Nanobody variants against a bacterial cysteine methyltransferase

Target, a bacterial cysteine methyltransferase (possibly one domain of it): MSFFKEVYRVVKKIPKGKVLSYGQVAAMLGNPRAARQVGWALNGLQKSEKGMTETPWWRVVNKVGYLSIRGDDPTVKFLQRELLEKEGIKVSEEMVVDMDVYGWRQ

Starting nanobody, numbered sequentially rather than by an antibody scheme: QVQLQESGGGLVQAGGSLRLSCAVSGIPVSSLMIYWYRQAPGKQRELVAIIIGDIIRVYADSAKGRFTISRDNTKNTVYLQMDNLKPEDTAVYYCNARKGDDEYWGQGTQVTVSS

Predicted structure:
Amino acid sequence: MSFFKEVYRVVKKIPKGKVLSYGQVAAMLGNPRAARQVGWALNGLQKSEKGMTETPWWRVVNKVGYLSIRGDDPTVKFLQRELLEKEGIKVSEEMVVDMDVYGWRQ
Amino acid sequence: QVQLQESGGGLVQAGGSLRLSCAVSGIPVSSLMIYWYRQAPGKQRELVAIIIGDIIRVYADSAKGRFTISRDNTKNTVYLQMDNLKPEDTAVYYCNARKGDDEYWGQGTQVTVSS
């Protein structure tokens, strides 16, 4: 199974209302230094309707909770905030999620 | 060839309603990620609403509670229902579709809201 497919499998397990960091996803895959590659896999989802809707990419943030999505489109950060807020996750004006409150401890 | 054509713009009094359409040809609309943007004279283009698949419908703060985005797959068309219109909603409205590395724009439709 490709690394990208493994990323999507882990991200699909993140419950509604919870988040992980890119580094936490990488660590769950046995590759704790692959946070950048996790970001690349999630950017790949943004190219199709199915990618955008079938894998909850919006539940992945950086280690301090900042919405640091690497898409080429400046509206993707806005979309991520709106999707998180619909799940009851508070996003600050600085585009930060409280990882102590919303971080998924699995 | 994929083409997008907006329609439904016009002149309307404040408090009124319009429904914009984005008719898609050349590809099933259900396979696209669709964005509505608007641009007023002298201003930068701004996002209004997004529809992706069955579950993603999001709105810019300026549109929340007043605008509704929807899709009719049998007509291959996306709609933007605009209610309680205000003069600041005056702009050219564009639909934008994305799939893979491809991006498509309509020609735009003018919405003018008078007081």

Every structure and effect here is a computed prediction, with nothing measured in the lab.

Variant 1. M33Y, I56G and G100Y, made in the starting design, are expected to reduce affinity sharply. Beforehand, binder M33 in CDR1 lies along target Q46 to E49 and M52, binder I56 in CDR2 rests on target T53 and L83, and binder G100 in CDR3 shares a backbone hydrogen bond with target K47. Afterward, the binder cannot be placed reliably. The tyrosines may crowd the site, and glycine may leave a hollow.

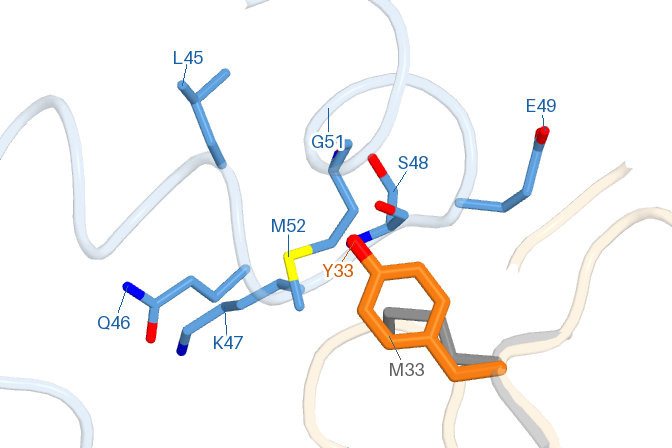
M33Y overlaid on the earlier pose, with the old side chain gray, the new one orange and target residues, including Q46, K47, E49 and M52, blue. Each close-up shows one of several predicted models, with close polar atoms joined by dashes; the discussion ignores those that don't recur across predictions.

Variant 2. With G53A and I56N in CDR2, predicted affinity falls steeply. Binder G53 only grazes target E49 and T53, while binder I56 supplies nonpolar contact with target T53 and L83. No dependable complex emerges for the variant. Polar asparagine may suit that surface poorly, or the added methyl of alanine may strain the loop.

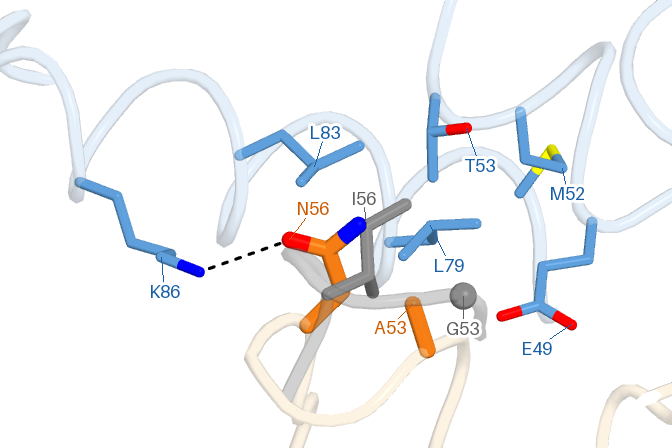
I56N and G53A, with target E49, M52, T53, L79 and L83.

Variant 3. M33L, I52L and K99N bring a large fall in predicted affinity. Binder M33 and I52 both lean on target E49 and M52, whereas binder K99 in CDR3 just brushes target K47. The new binding position is uncertain. Both leucines keep the hydrophobic character, so shape may matter here, although the CDR3 replacement could also contribute.

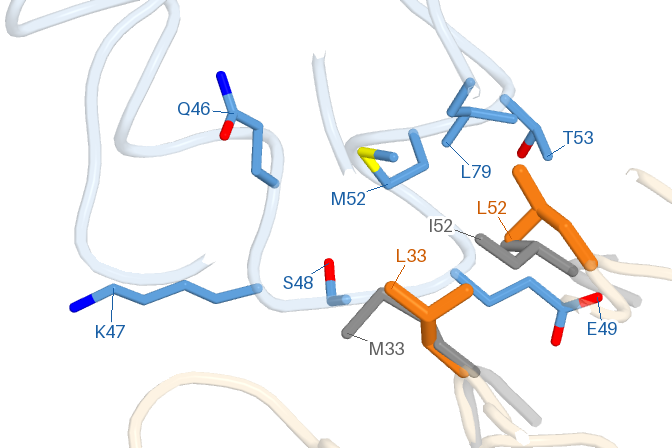
M33L and I52L, with target Q46 to E49, M52 and T53.

Variant 4. I52L and K99N, with M33 retained, are also expected to reduce affinity greatly. Binder L52 keeps target M52 but loses target E49, and binder N99 stays at the fringe of target K47. Binder G53 gains a backbone hydrogen bond to target E49, while binder I55 leaves target T53. Moving the side-chain branch at position 52 may unsettle CDR2, though K99N is not ruled out. A pose survives here, which suggests that M33L adds to the disruption in variant 3.

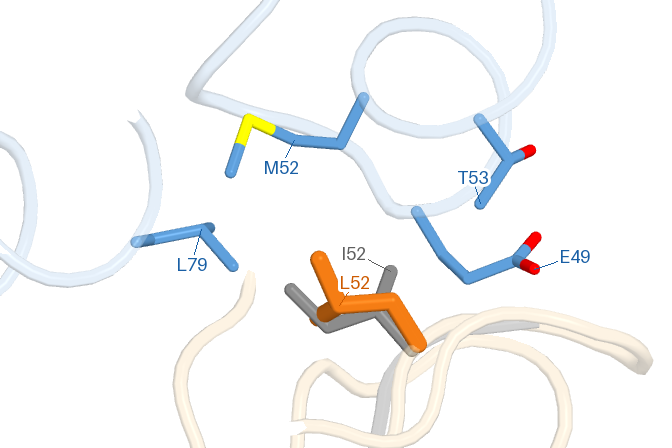
I52L, with target E49, M52, T53 and L79.

Variant 5. Combining S31Y, Y35I and V58I makes predicted affinity fall sharply. In the starting CDR1, S31 lightly touches target E49, and binder Y35 skims target M52 and T75. Binder V58 in CDR2 sits against target L79 and E82. The variant has no trustworthy pose, so crowding by the larger isoleucine at 58 and loss of the ring at 35 are only possibilities.

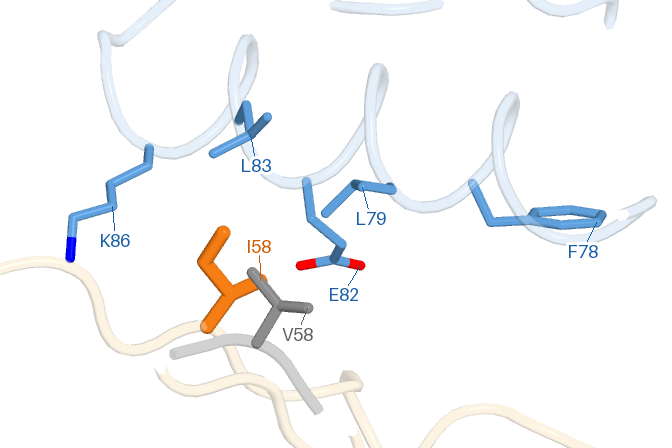
V58I, with target F78, L79, E82, L83 and K86.

Variant 6. L32H and G53R are expected to reduce affinity by a wide margin. Binder L32 and G53 both have marginal contact with target E49, the glycine also with target T53. Arginine could in principle pair with that glutamate, but no credible complex is predicted. These slight contacts do little to explain the loss; the replacements may instead disturb the shapes of CDR1 and CDR2.

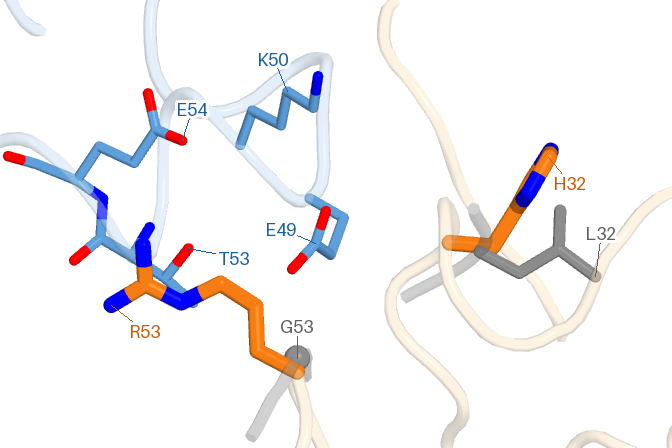
G53R and L32H overlaid on the earlier pose, with target E49, K50, T53 and E54.

Variant 7. For S31R, G53E and V58I, predicted affinity falls far below that of the best design so far. The binder's placement becomes unclear. Positions 31 and 53 originally border target E49, so a glutamate at 53 might be repelled. V58I again adds bulk next to target L79 and E82, but its share cannot be separated.

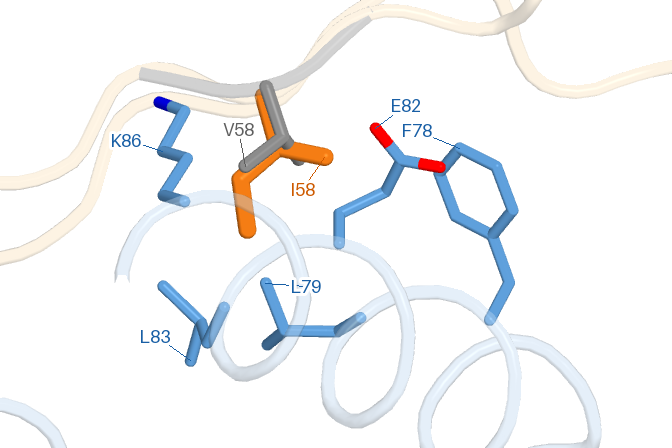
V58I overlaid on the earlier pose, with target F78, L79, E82 and K86.

Variant 8. S31T and R57I leave predicted affinity essentially unchanged. Binder T31 skirts target E49 as serine does, and binder I57 keeps the backbone hydrogen bond to target K86, while binder M33 loses contact with target M52. A bond made through the main chain plausibly has no need of the arginine side chain. Neither replacement is carried forward from this variant.

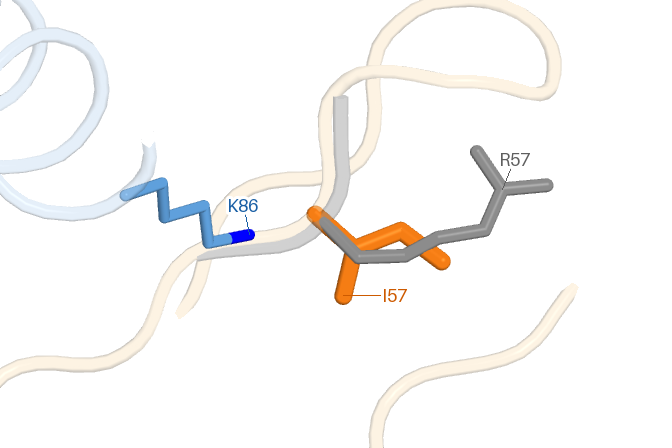
R57I, with target K86.

Variant 9. The CDR2 replacements I50F and I55N are expected to reduce affinity severely. Binder I50 originally presses against target L79, and binder I55 against target T53; their new contacts cannot be assigned with confidence. A rigid phenyl ring may not fit beside the leucine, and asparagine may give up useful nonpolar contact with the threonine.

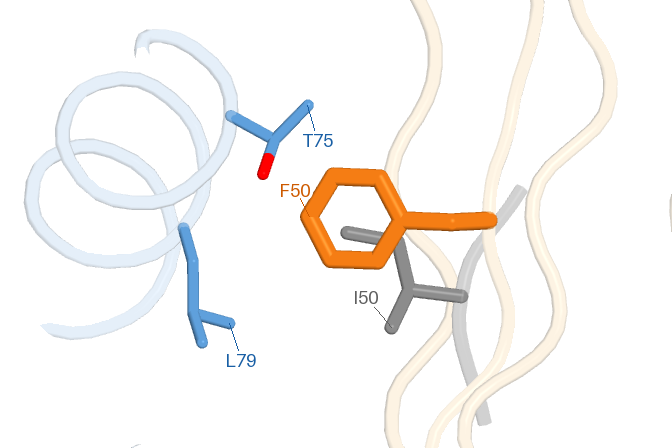
I50F, with target T75 and L79.

Variant 10. With R57W and Y59K, predicted affinity falls a long way. The pose shifts, and binder W57 lies on target F78 and L79 in place of the backbone bond to target K86. Binder K59 lacks the tyrosine's light touch on target F78 and E82. Binder I55 gains target L83, but binder M33, L47 and I56 lose target M52, F78 and T53, respectively. Tryptophan may draw the binder toward the hydrophobic patch at the expense of the wider fit.

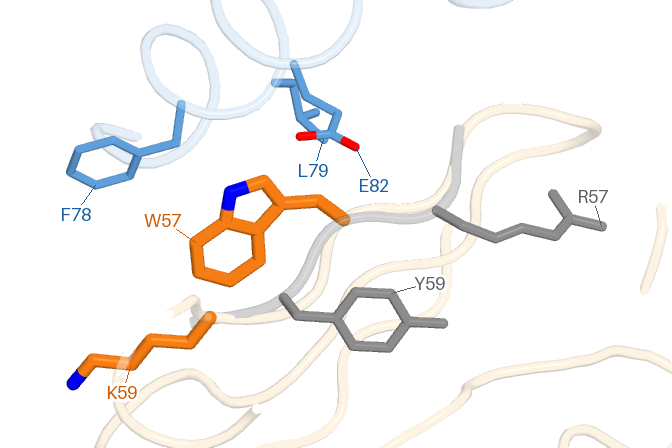
R57W and Y59K, with the old binder overlaid on the new pose beside target F78, L79 and E82.

Variant 11. M33L, R57T and D102S are expected to reduce affinity greatly. No reliable pose remains. In the starting design, binder D102 has no lasting target contact, and binder R57 bonds through its backbone and tolerates replacement in variant 8. Suspicion therefore falls on M33L, whose branched side chain may not follow target Q46 to E49 as methionine does, though it is not tested alone.

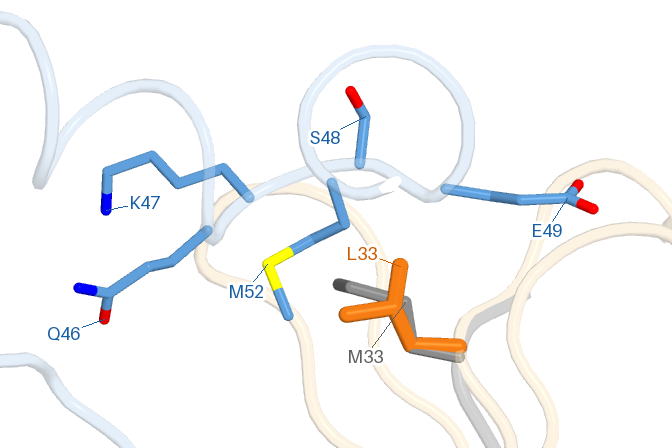
M33L, with target Q46, K47, S48, E49 and M52.

Variant 12. After I55V and V58T, predicted affinity holds about level. Binder V55 still meets target T53, which binder I52 now reaches too. Binder T58 keeps target E82 and trades target L79 for F78. Both replacements preserve a compact, beta-branched shape, which may be why they are tolerated. The starting design remains the best design so far.

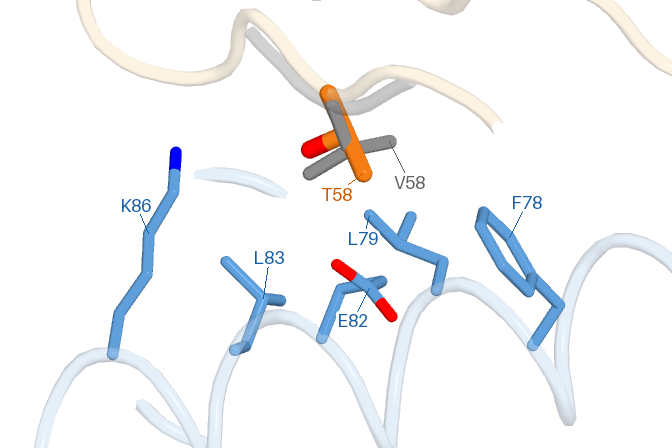
V58T, with target F78, L79, E82, L83 and K86.

Variant 13. M33H, R57Y and V58Y produce a steep fall in predicted affinity. Rings replace both the flexible methionine along target Q46 to E49 and the small valine against target L79 and E82, and the complex becomes ill-defined. Poor steric fit is plausible at either site, and an aromatic at binder position 57 may also interfere, as suspected in variant 10.

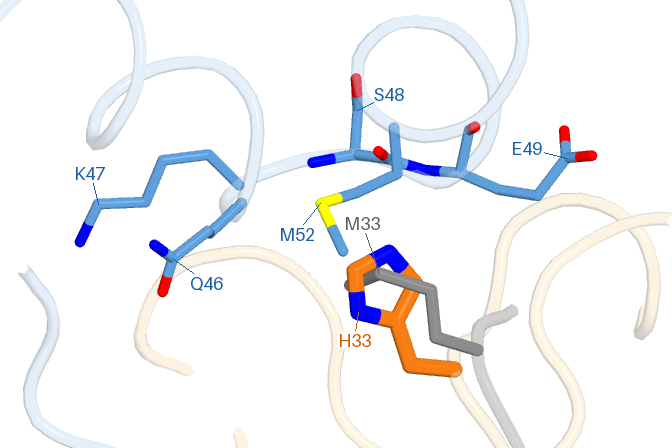
M33H, with target Q46, K47, S48, E49 and M52.

Variant 14. P28A, R57I and Y59F are expected to enhance affinity. Their own contacts hardly change: binder A28 stays clear of the target, binder I57 retains the backbone bond to target K86, and binder F59 still grazes target F78 and E82. Nearby, binder I50 gains target F78 and binder I56 gains target L79, while binder M33 loses target M52. CDR2 may be settling more closely onto the hydrophobic face of the target helix. No single replacement can be credited, and all three are carried forward in the best design so far.

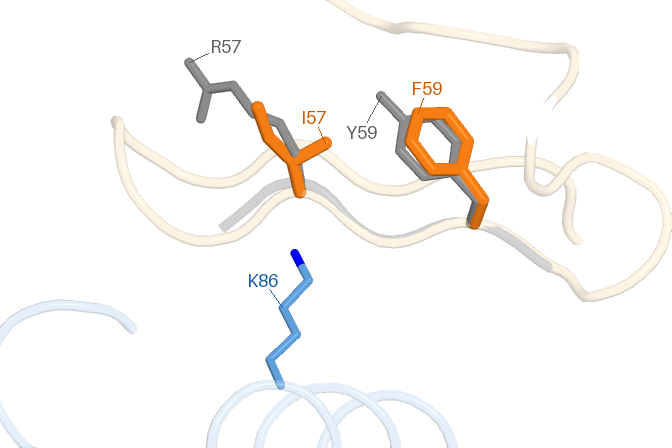
R57I and Y59F, with target K86.

Variant 15. Adding V58G and G100N to that design makes predicted affinity fall sharply. Glycine removes the side chain that meets target L79 and E82, while asparagine alters the CDR3 residue whose backbone pairs with that of target K47. The resulting pose is unreliable. Lost packing could be responsible, as could a loop conformation that only glycine adopts easily.

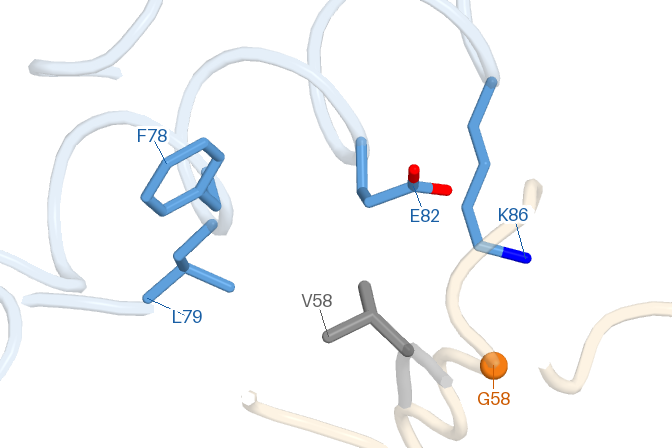
V58G, with target F78, L79, E82 and K86.

Variant 16. I56W, R98N and D101E are expected to reduce affinity heavily. In the best design so far, binder I56 nestles among target M52, T53, L79 and L83, and binder R98 and D101 form salt bridges with target D73 and K47, respectively. The variant finds no convincing position. Tryptophan may overfill its site, asparagine removes a positive charge, and glutamate keeps its charge but changes its reach.

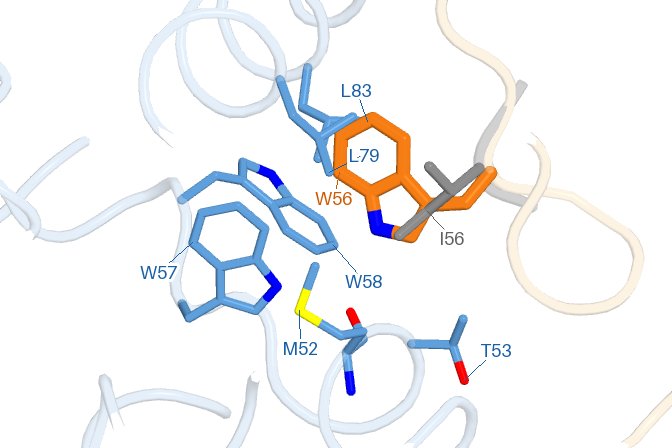
I56W overlaid on the earlier pose, with target M52, T53, W58, L79 and L83.

Variant 17. With M33K and I34M in CDR1, predicted affinity rises. Where methionine rests on target K47, S48 and E49, binder K33 hydrogen-bonds to the backbone of target Q46 and forms a salt bridge with target D73. Binder R98 exchanges its own bridge to that aspartate for packing, and binder D101 comes near the like-charged target D72. Lysine appears to keep methionine's slender reach while adding a complementary charge. Binder position 34 has no steady target contact before or after, but may help indirectly. Both replacements join the best design so far.

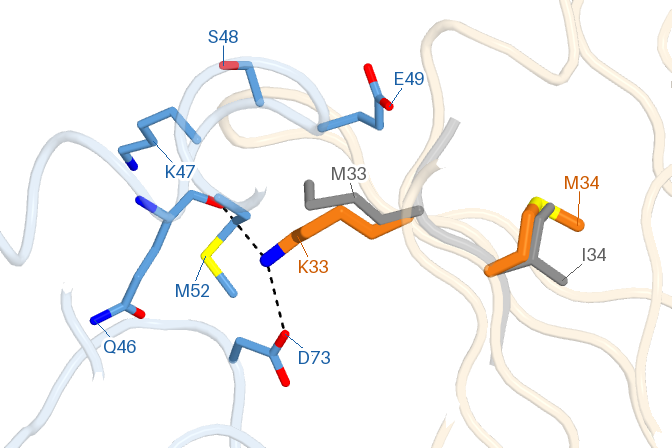
M33K and I34M, with target Q46 to E49, M52 and D73.

Variant 18. The CDR3 replacements R98Y, G100E and D101R are expected to reduce affinity sharply. Beforehand, binder R98 hydrogen-bonds to the backbone of target D72 and lies against target D73, while binder G100 and D101 hold target K47 by a backbone bond and a salt bridge. The new contacts are too uncertain to read. Arginine at 101 might relieve repulsion from target D72, but would face the positive target K47, and the other replacements may disrupt the loop's hydrogen bonds.

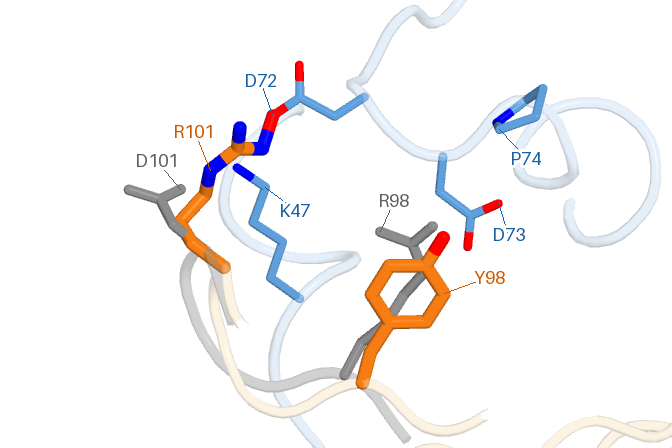
R98Y and D101R, with target K47, D72, D73 and P74.

The best design overall is variant 17, which carries P28A, M33K, I34M, R57I and Y59F. Its interface is predicted with confidence, and its expected affinity is far above that of the start.

Final sequence: QVQLQESGGGLVQAGGSLRLSCAVSGIAVSSLKMYWYRQAPGKQRELVAIIIGDIIIVFADSAKGRFTISRDNTKNTVYLQMDNLKPEDTAVYYCNARKGDDEYWGQGTQVTVSS

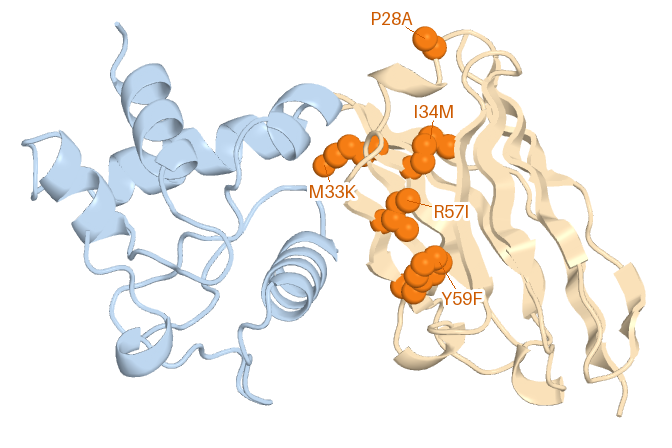
The whole final complex, with the target pale blue, the binder pale orange and the side chains that differ from the start as orange spheres.

Against this target, the predictions favor compact aliphatic side chains in CDR2. Binder I50, I56 and V58, helped by framework L47, cover the target helix around F78, L79, E82 and L83, while binder I52 and I55 meet target E49, M52 and T53. On the binder, valine at 55 and threonine at 58 are tolerated together. Position 57 bonds to target K86 through its backbone with either arginine or isoleucine, and framework K64 pairs with target E82.

On the polar side, the predictions favor a long, unbranched side chain at binder position 33, with lysine reaching target Q46 and D73 in the best design. Binder Y35 also hydrogen-bonds to target D73. The favored CDR3 keeps R98 against target D72 and D73, and binder G100 and D101 against target K47.

The predictions disfavor variants with rings or leucine at binder position 33, leucine at 52, aromatics at 50, 56, 57 or 58, glycine at 56 or 58, isoleucine at 58, asparagine at 55 or 56, or loss of glycine at 53 or 100. All of these come in combination with other replacements, so each is a caution rather than a proven individual effect.